# Substitutions in a nanobody designed against a Sulfobacillus DUF6504 protein

A tryptophan on a helix, beside strands rich in aromatic and charged residues, marked the site studied on the DUF6504 domain-containing protein from Sulfobacillus. All structures and binding effects described here, however plausible, were computed rather than measured.

Target sequence: MDFYSELEDQSKSLVKVELKDRVPYRFWWHGQFHKIIRIIDYWRDVSEWWRGEPELWFWRVLTENQGVYELVCYPQSNQWWIYRVYD

Starting nanobody: QVQLVESGGGLVQPGGSLRLSCAASGFSEYDASLYTLGWFRQAPGQGLEAVAAIMGSGGRAYYADSVKGRFTISRDNSKNTLYLQMNSLRAEDTAVYYCAAVRAGSPLGIGDWDYWGQGTLVTVSS

This is the structural model for those sequences.
Amino acid sequence: MDFYSELEDQSKSLVKVELKDRVPYRFWWHGQFHKIIRIIDYWRDVSEWWRGEPELWFWRVLTENQGVYELVCYPQSNQWWIYRVYD
Amino acid sequence: QVQLVESGGGLVQPGGSLRLSCAASGFSEYDASLYTLGWFRQAPGQGLEAVAAIMGSGGRAYYADSVKGRFTISRDNSKNTLYLQMNSLRAEDTAVYYCAAVRAGSPLGIGDWDYWGQGTLVTVSS
Repeated sequence: MDFYSELEDQSKSLVKVELKDRVPYRFWWHGQFHKIIRIIDYWRDVSEWWRGEPELWFWRVLTENQGVYELVCYPQSNQWWIYRVYD
Repeated sequence: QVQLVESGGGLVQPGGSLRLSCAASGFSEYDASLYTLGWFRQAPGQGLEAVAAIMGSGGRAYYADSVKGRFTISRDNSKNTLYLQMNSLRAEDTAVYYCAAVRAGSPLGIGDWDYWGQGTLVTVSS
């Protein structure tokens, strides 16, 4: 039950993200492309950062239409979703 | 071309403090925040050890357990300069300290860093 529910929730919230030179460039969300014009911040939630172990990678981005979003991914699976939308 | 030059090393007594600087060049004004900067060190006869890293925004910093609470990493993107404030120094902190840079979106393992300085020697001894 919980495993299937989590998979379905993640699947419904997944976002297509295009990368340019390893960095998010644009994403498709709510029927629109959002072109990223600046990476405001990026971080990881890991204690042994020097090992390069897989964990969630977070990106706060500014889009062309002045939106601010936080994207998050599992880099091993290239799965992305919206973590936060700023108003 | 990204270039990194460390300074501030020297001889210091146990319990003392030093501040290392790393001058970075070759970043465009708009590219500086796309590089994660870090400090590594190598004691004689030892392998390279991660010390601290700081993300391009300057807001998120990471430390090895051996230096947490004693060392502070910071950066000033307007000056393209990375700092390491080292307090409560111990003999085991003796090493050549290297500044390093890697582009955002890269892993942060020791083998993943793209650019390295030539190093500055820190000696902690009576």

Numbering is sequential, following no antibody scheme, and residues belong to the binder unless assigned to the target. Initially, Ala50, Ala53 and Tyr62 packed around that tryptophan, target Trp49, while all three CDRs touched target Tyr42. Each mutant was made from the best design so far, called the parent.

## Tyrosine 62 to valine and glycine 105 to tyrosine

The binder with Val62 and Tyr105 was a weaker predicted hit than the parent. Tyr62 had hydrogen-bonded to the backbone of target Arg44, which valine's side chain cannot do, and Gly105 had lain near target Trp57 and Trp59. Lost bonding or crowding may have contributed, but the mutant could not be placed reliably.

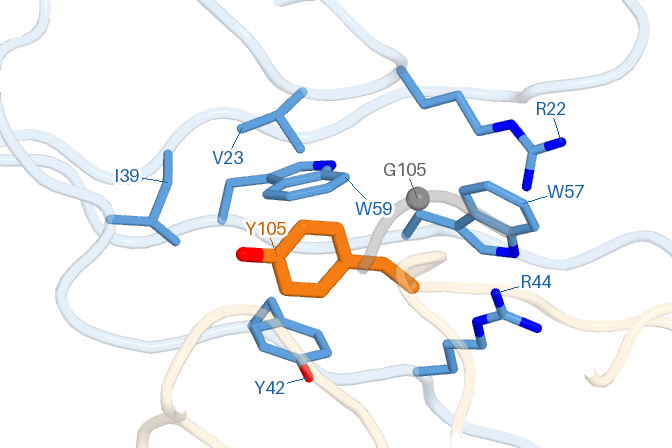
Glycine 105 (gray) to tyrosine (orange), overlaid on the parent's pose, near target Arg44, Trp57 and Trp59 (blue). Only one of the repeated predictions is pictured each time, with dashes for its possible hydrogen bonds; some don't hold up in repeat predictions, and the text doesn't count them.

## Serine 57 to proline and glycine 59 to serine

With this pair, predicted binding improved, and both were kept. Pro57 gave up serine's hydrogen bond to target Asp41 but packed against target Asp41 and Tyr42, while Ser59 supplied a new bond to the aspartate. Proline may also have stiffened CDR2.

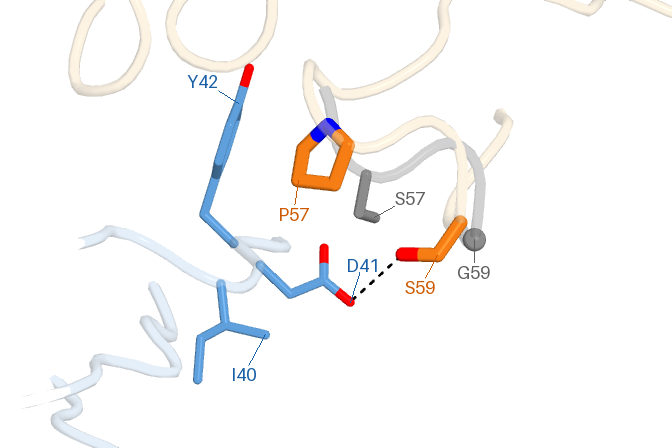
Serine 57 to proline and glycine 59 to serine, near target Asp41 and Tyr42.

## Glycine 56 to asparagine and glycine 105 to proline

These substitutions greatly weakened predicted binding. The Gly56 backbone had bonded to target Tyr42, and Gly105 had only grazed the target. No dependable model emerged, perhaps because one or both loops needed glycine's conformational freedom.

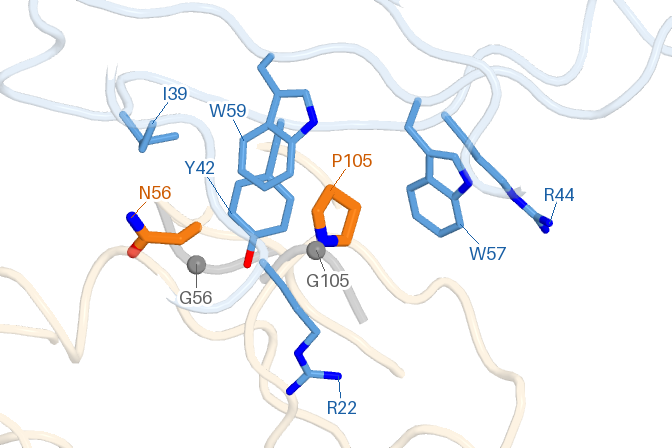
Glycine 56 to asparagine and glycine 105 to proline, near target Tyr42 and Trp59.

## Tyrosine 62 to leucine and glycine 105 to asparagine

This mutant was a far weaker predicted hit than the parent, and its placement was uncertain. Leucine lacks the hydroxyl with which Tyr62 reached target Arg44, and asparagine may have crowded the target tryptophans beside Gly105. The two effects could not be separated.

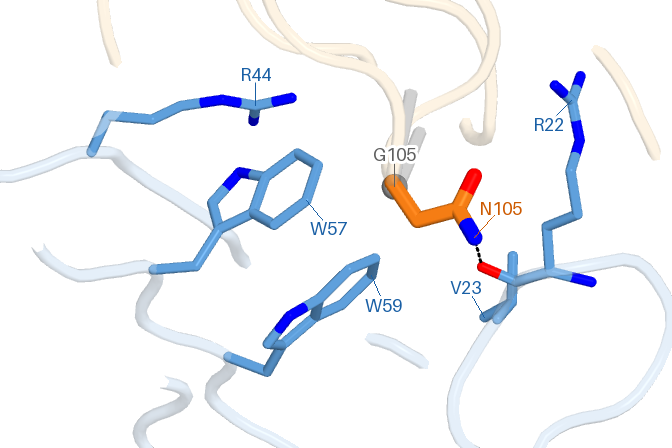
Glycine 105 to asparagine, near target Arg44, Trp57 and Trp59.

## Glycine 56 to leucine

With Leu56 alone, predicted binding fell below the parent's. Although the new contacts were unresolved, the result suggested that a side chain was poorly accommodated where the CDR2 backbone approached target Tyr42.

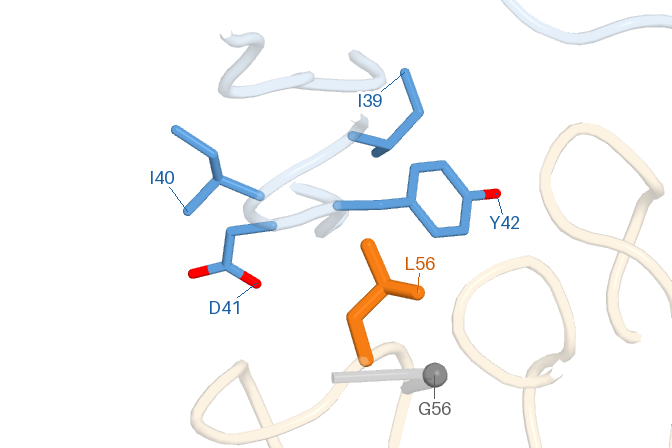
Glycine 56 to leucine, near target Asp41 and Tyr42.

## Glycine 56 to arginine and arginine 60 to serine

This pair sharply weakened predicted binding and left no trustworthy pose. Binder Arg60 had packed against target Trp43 and formed a salt bridge with target Asp41, despite lying near the target's own Arg60. Serine offers neither that reach nor that charge, and Arg56 added bulk beside target Tyr42.

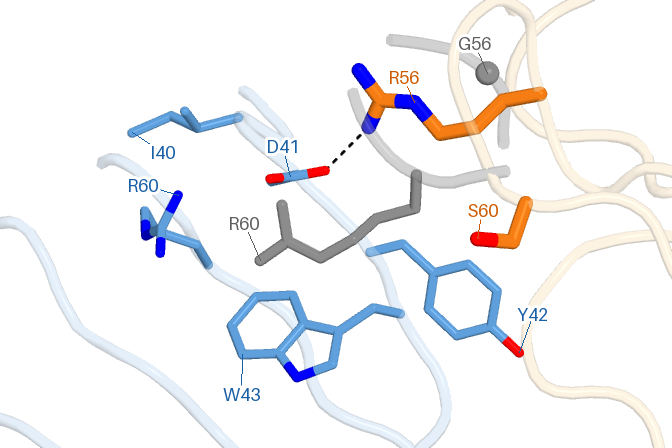
Glycine 56 to arginine and arginine 60 to serine, near target Asp41, Tyr42 and Trp43.

## Arginine 103 to tryptophan

The binder with Trp103 was a stronger predicted hit and became the parent. It lost arginine's salt bridge to target Asp21, kept the hydrogen bond to that residue's backbone and packed against target Val23. Elsewhere, Tyr62 reached target Val46 and the Ala104 backbone bonded to target Arg44. Nonpolar packing and a closer overall fit apparently outweighed the charge pair.

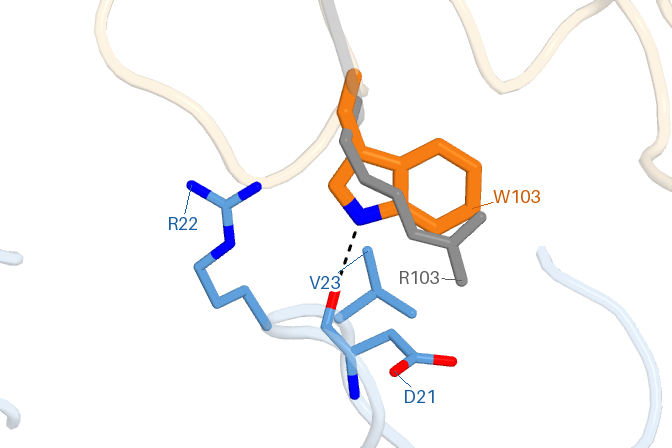
Arginine 103 to tryptophan, near target Asp21, Arg22 and Val23.

## Alanine 104 to aspartate

With Asp104, predicted binding was far weaker than the parent's. Alanine's methyl group had rested against target Tyr42 and Trp59. The mutant's position was unresolved, but burying a carboxylate against those rings would probably be costly.

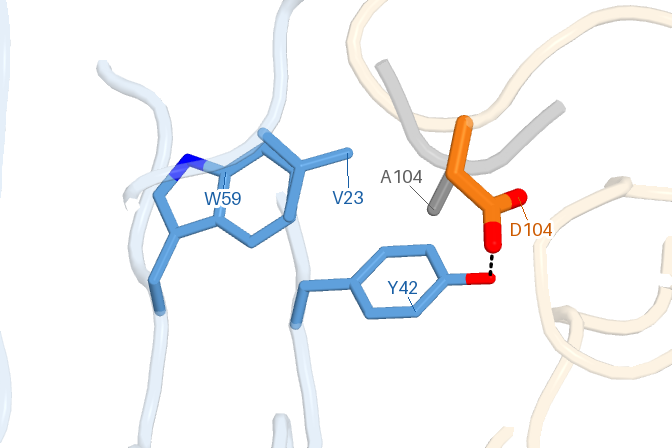
Alanine 104 to aspartate, near target Tyr42 and Trp59.

## Serine 33 to glutamate

This substitution strengthened predicted binding and was carried forward. Both residues only brushed target Tyr42, so direct contacts did not explain the gain. In CDR2, a backbone hydrogen bond from Gly58 to target Asp41 appeared as that from Gly56 to target Tyr42 disappeared.

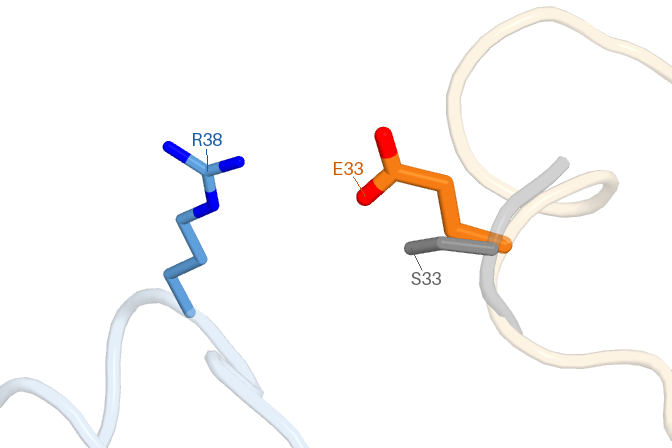
Serine 33 to glutamate, with target Arg38.

## Proline 57 to histidine and serine 106 to aspartate

This mutant was a much weaker predicted hit than the parent and could not be positioned with confidence. Pro57 had lain against target Asp41 and Tyr42, while Ser106 had bonded to target Arg22 and Arg44. Aspartate might seem suited to those arginines, but any attraction failed to rescue the pair.

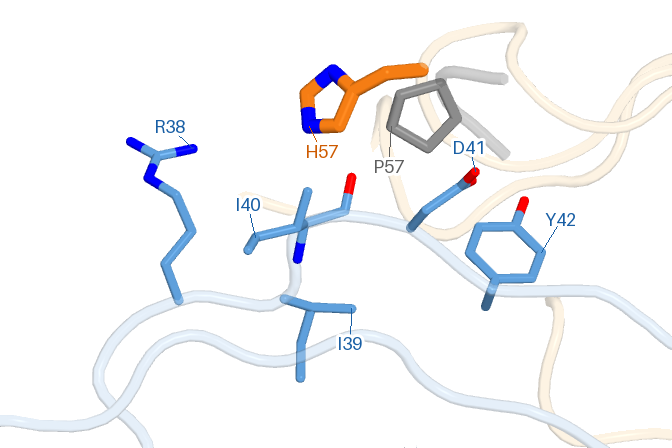
Proline 57 to histidine, near target Asp41 and Tyr42.

## Glycine 58 to arginine and leucine 108 to aspartate

With these substitutions, predicted binding dropped steeply. Arg58 packed against target Asp41 in place of glycine's backbone bond and brought a like charge near target Arg60. Asp108 surrendered leucine's packing against target Arg44 and Trp49, and Ala104 lost its hold on target Arg44 and Trp59. Repulsion and lost packing were both plausible causes.

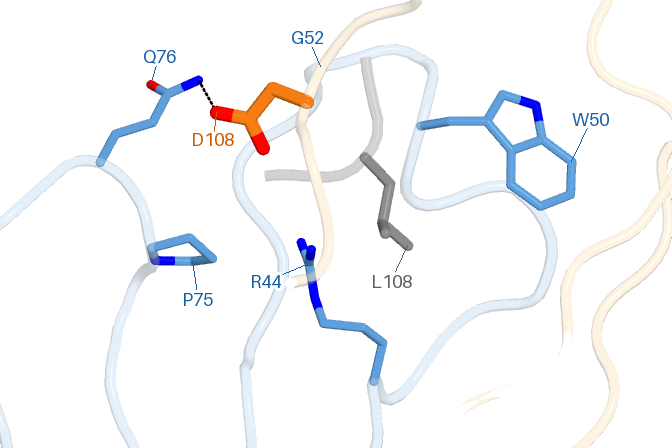
Leucine 108 to aspartate, with the parent overlaid on the new pose, near target Arg44 and Trp50.

## Glycine 56 to phenylalanine and leucine 108 to tryptophan

The two aromatic substitutions weakened predicted binding. Trp108 met target Arg44 and Trp49 as leucine had, and Phe56, like glycine, hardly engaged the target. The added bulk may have shifted neighbouring residues, since Leu34, Met55 and Gly58 lost contacts.

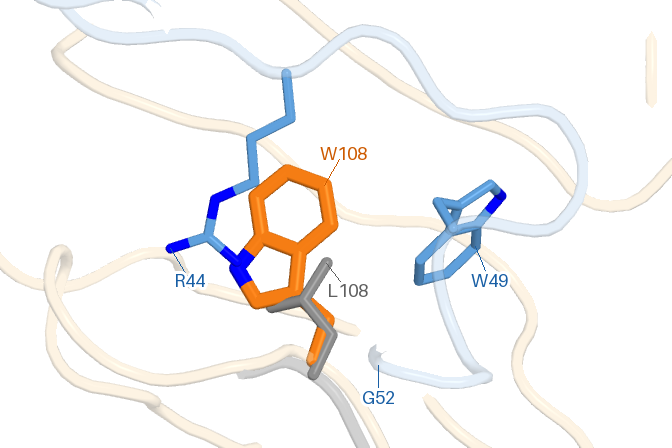
Leucine 108 to tryptophan, near target Arg44 and Trp49.

## Glutamate 33 to serine and aspartate 112 to tyrosine

The binder with Ser33 and Tyr112 was a stronger predicted hit and became the parent. Neither position made firm contact before or after, but Gly56 and Ser59 regained their bonds to target Tyr42 and Asp41, and Ala64 reached target Trp50. Because Ser33 was a reversion, the advance over the earlier Trp103 parent pointed to Tyr112, presumably acting indirectly.

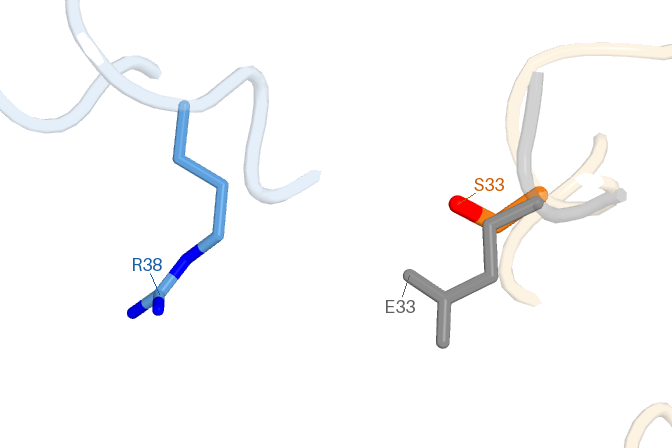
Glutamate 33 to serine, with target Arg38.

## Alanine 53 to serine and alanine 104 to serine

With both serines, predicted binding was greatly reduced, and no reliable complex resulted. Ala53 had packed against target Trp49, and Ala104 against target Tyr42 and Trp59. Either new hydroxyl may have lacked a partner in these aromatic surroundings.

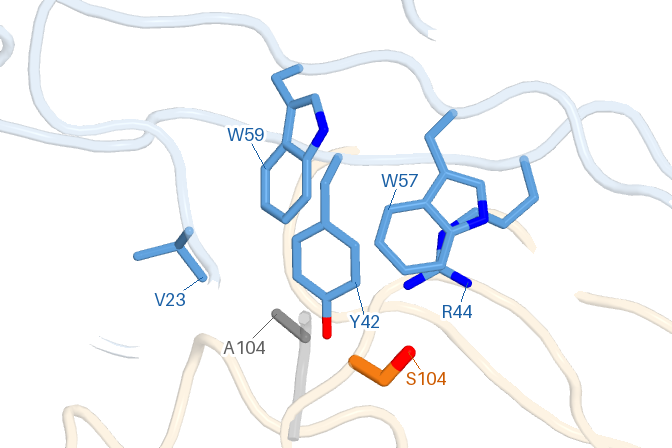
Alanine 104 to serine, overlaid on the parent's pose, near target Tyr42 and Trp59.

## Alanine 104 to valine

This substitution weakened predicted binding. Valine retained alanine's contacts, but Tyr62 lost its packing against target Arg44, as did Ala64 against target Trp50. The branched side chain may have altered how the nanobody sat.

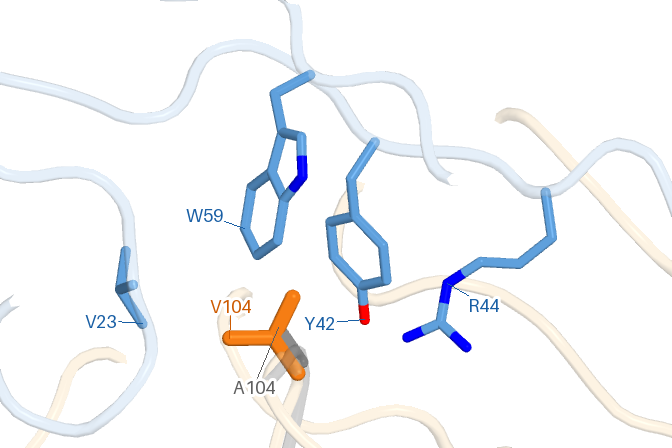
Alanine 104 to valine, near target Tyr42, Arg44 and Trp59.

## Serine 106 to glycine

The Gly106 binder was a weaker predicted hit than the parent. The backbone bond to target Arg44 survived, but the hydroxyl's bond to target Arg22 vanished, along with one between Gly109 and target Trp49. Serine probably helped to hold CDR3 in place.

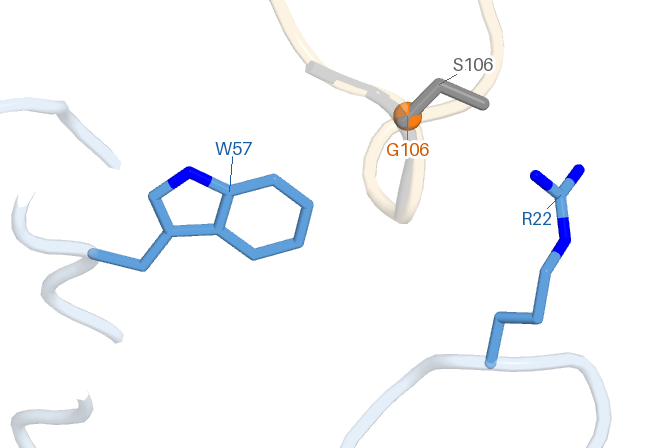
Serine 106 to glycine, near target Arg22 and Trp57.

## Leucine 34 to valine and serine 106 to aspartate

With this pair, predicted binding fell far below the parent's, and the pose was indeterminate. Valine shortened a side chain that had reached target Ile39, and aspartate replaced the hydroxyl bonded to target Arg22. Both Asp106 mutants fared badly, casting suspicion on it without isolating it.

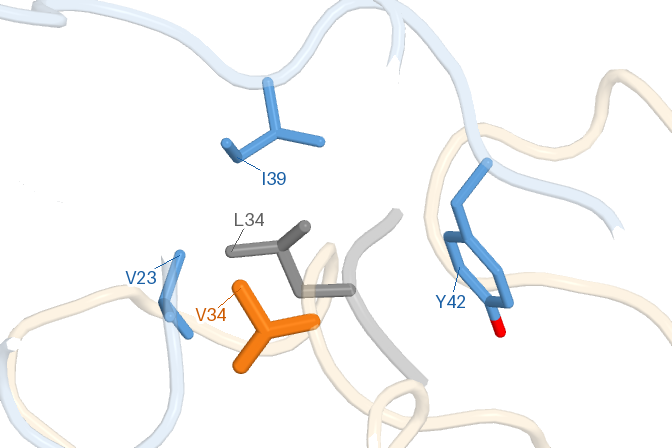
Leucine 34 to valine, near target Ile39 and Tyr42.

## Methionine 55 to leucine

Leucine here weakened predicted binding. It packed against target Tyr42 and Trp43 as methionine had, although Tyr62 no longer packed against target Arg44. Methionine's flexible, unbranched chain may have fitted the strand better.

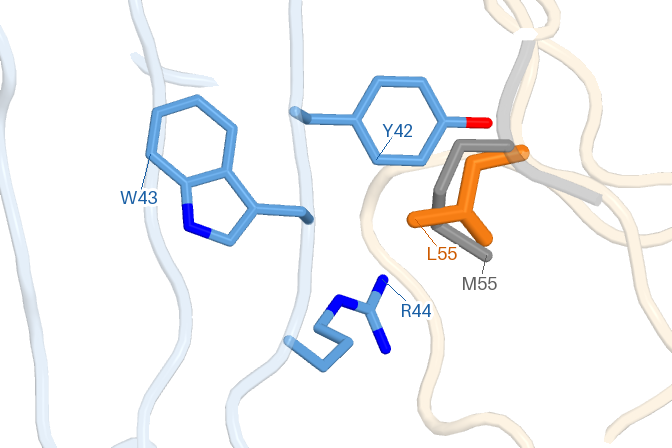
Methionine 55 to leucine, near target Tyr42, Trp43 and Arg44.

## Serine 59 to histidine and arginine 60 to tyrosine

This mutant was predicted to be a hit comparable to the parent, which was retained. His59 preserved the bond to target Asp41, Tyr60 preserved packing against target Trp43, and both added packing against the aspartate. Lost contacts with target Trp50 and Glu55 may have offset those additions.

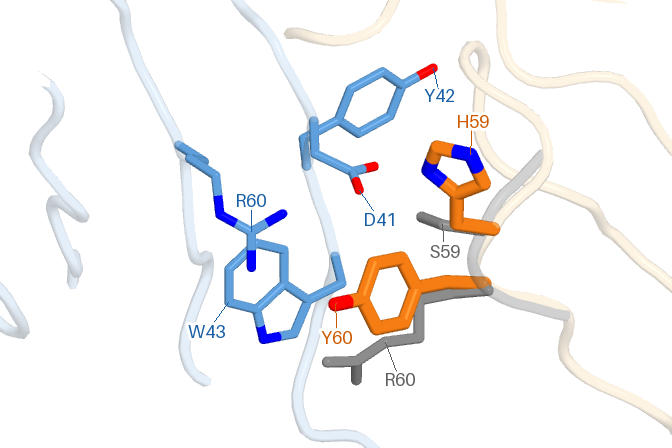
Serine 59 to histidine and arginine 60 to tyrosine, near target Asp41 and Trp43.

## The resulting design and the target's preferences

The best design carried Pro57, Ser59, Trp103 and Tyr112, and was predicted to bind far better than the starting nanobody, with a confidently modelled interface.

Final sequence: QVQLVESGGGLVQPGGSLRLSCAASGFSEYDASLYTLGWFRQAPGQGLEAVAAIMGPGSRAYYADSVKGRFTISRDNSKNTLYLQMNSLRAEDTAVYYCAAVWAGSPLGIGYWDYWGQGTLVTVSS

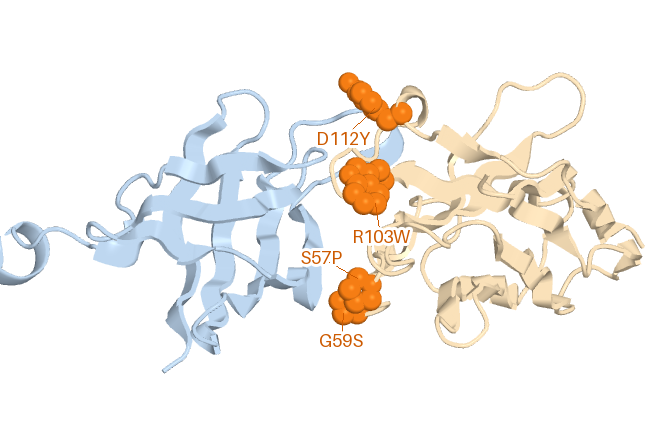
The final complex, with the target pale blue, the binder pale orange and the substituted side chains as orange spheres.

The predictions favored a binder that hydrogen-bonded along target Asp41 to Arg44, through Thr36, Ser59, Tyr62 and the loop backbones, while surrounding target Trp49 with Ala50, Ala53, Tyr62 and Leu108. Single substitutions supported a large aromatic residue at 103 beside target Val23, a small nonpolar one at 104 against target Tyr42 and Trp59, serine at 106 for target Arg22, flexible methionine at 55 and glycine at 56. Pro57 and Ser59 were favored as a pair.

The predictions argued against bulk at 56 and against negative charge or branching at 104. Less certainly, because the evidence came from paired substitutions, they also disfavored replacing Tyr62 or Gly105, adding hydroxyls at 53 and 104, and placing arginine at 58 or aspartate at 106 or 108.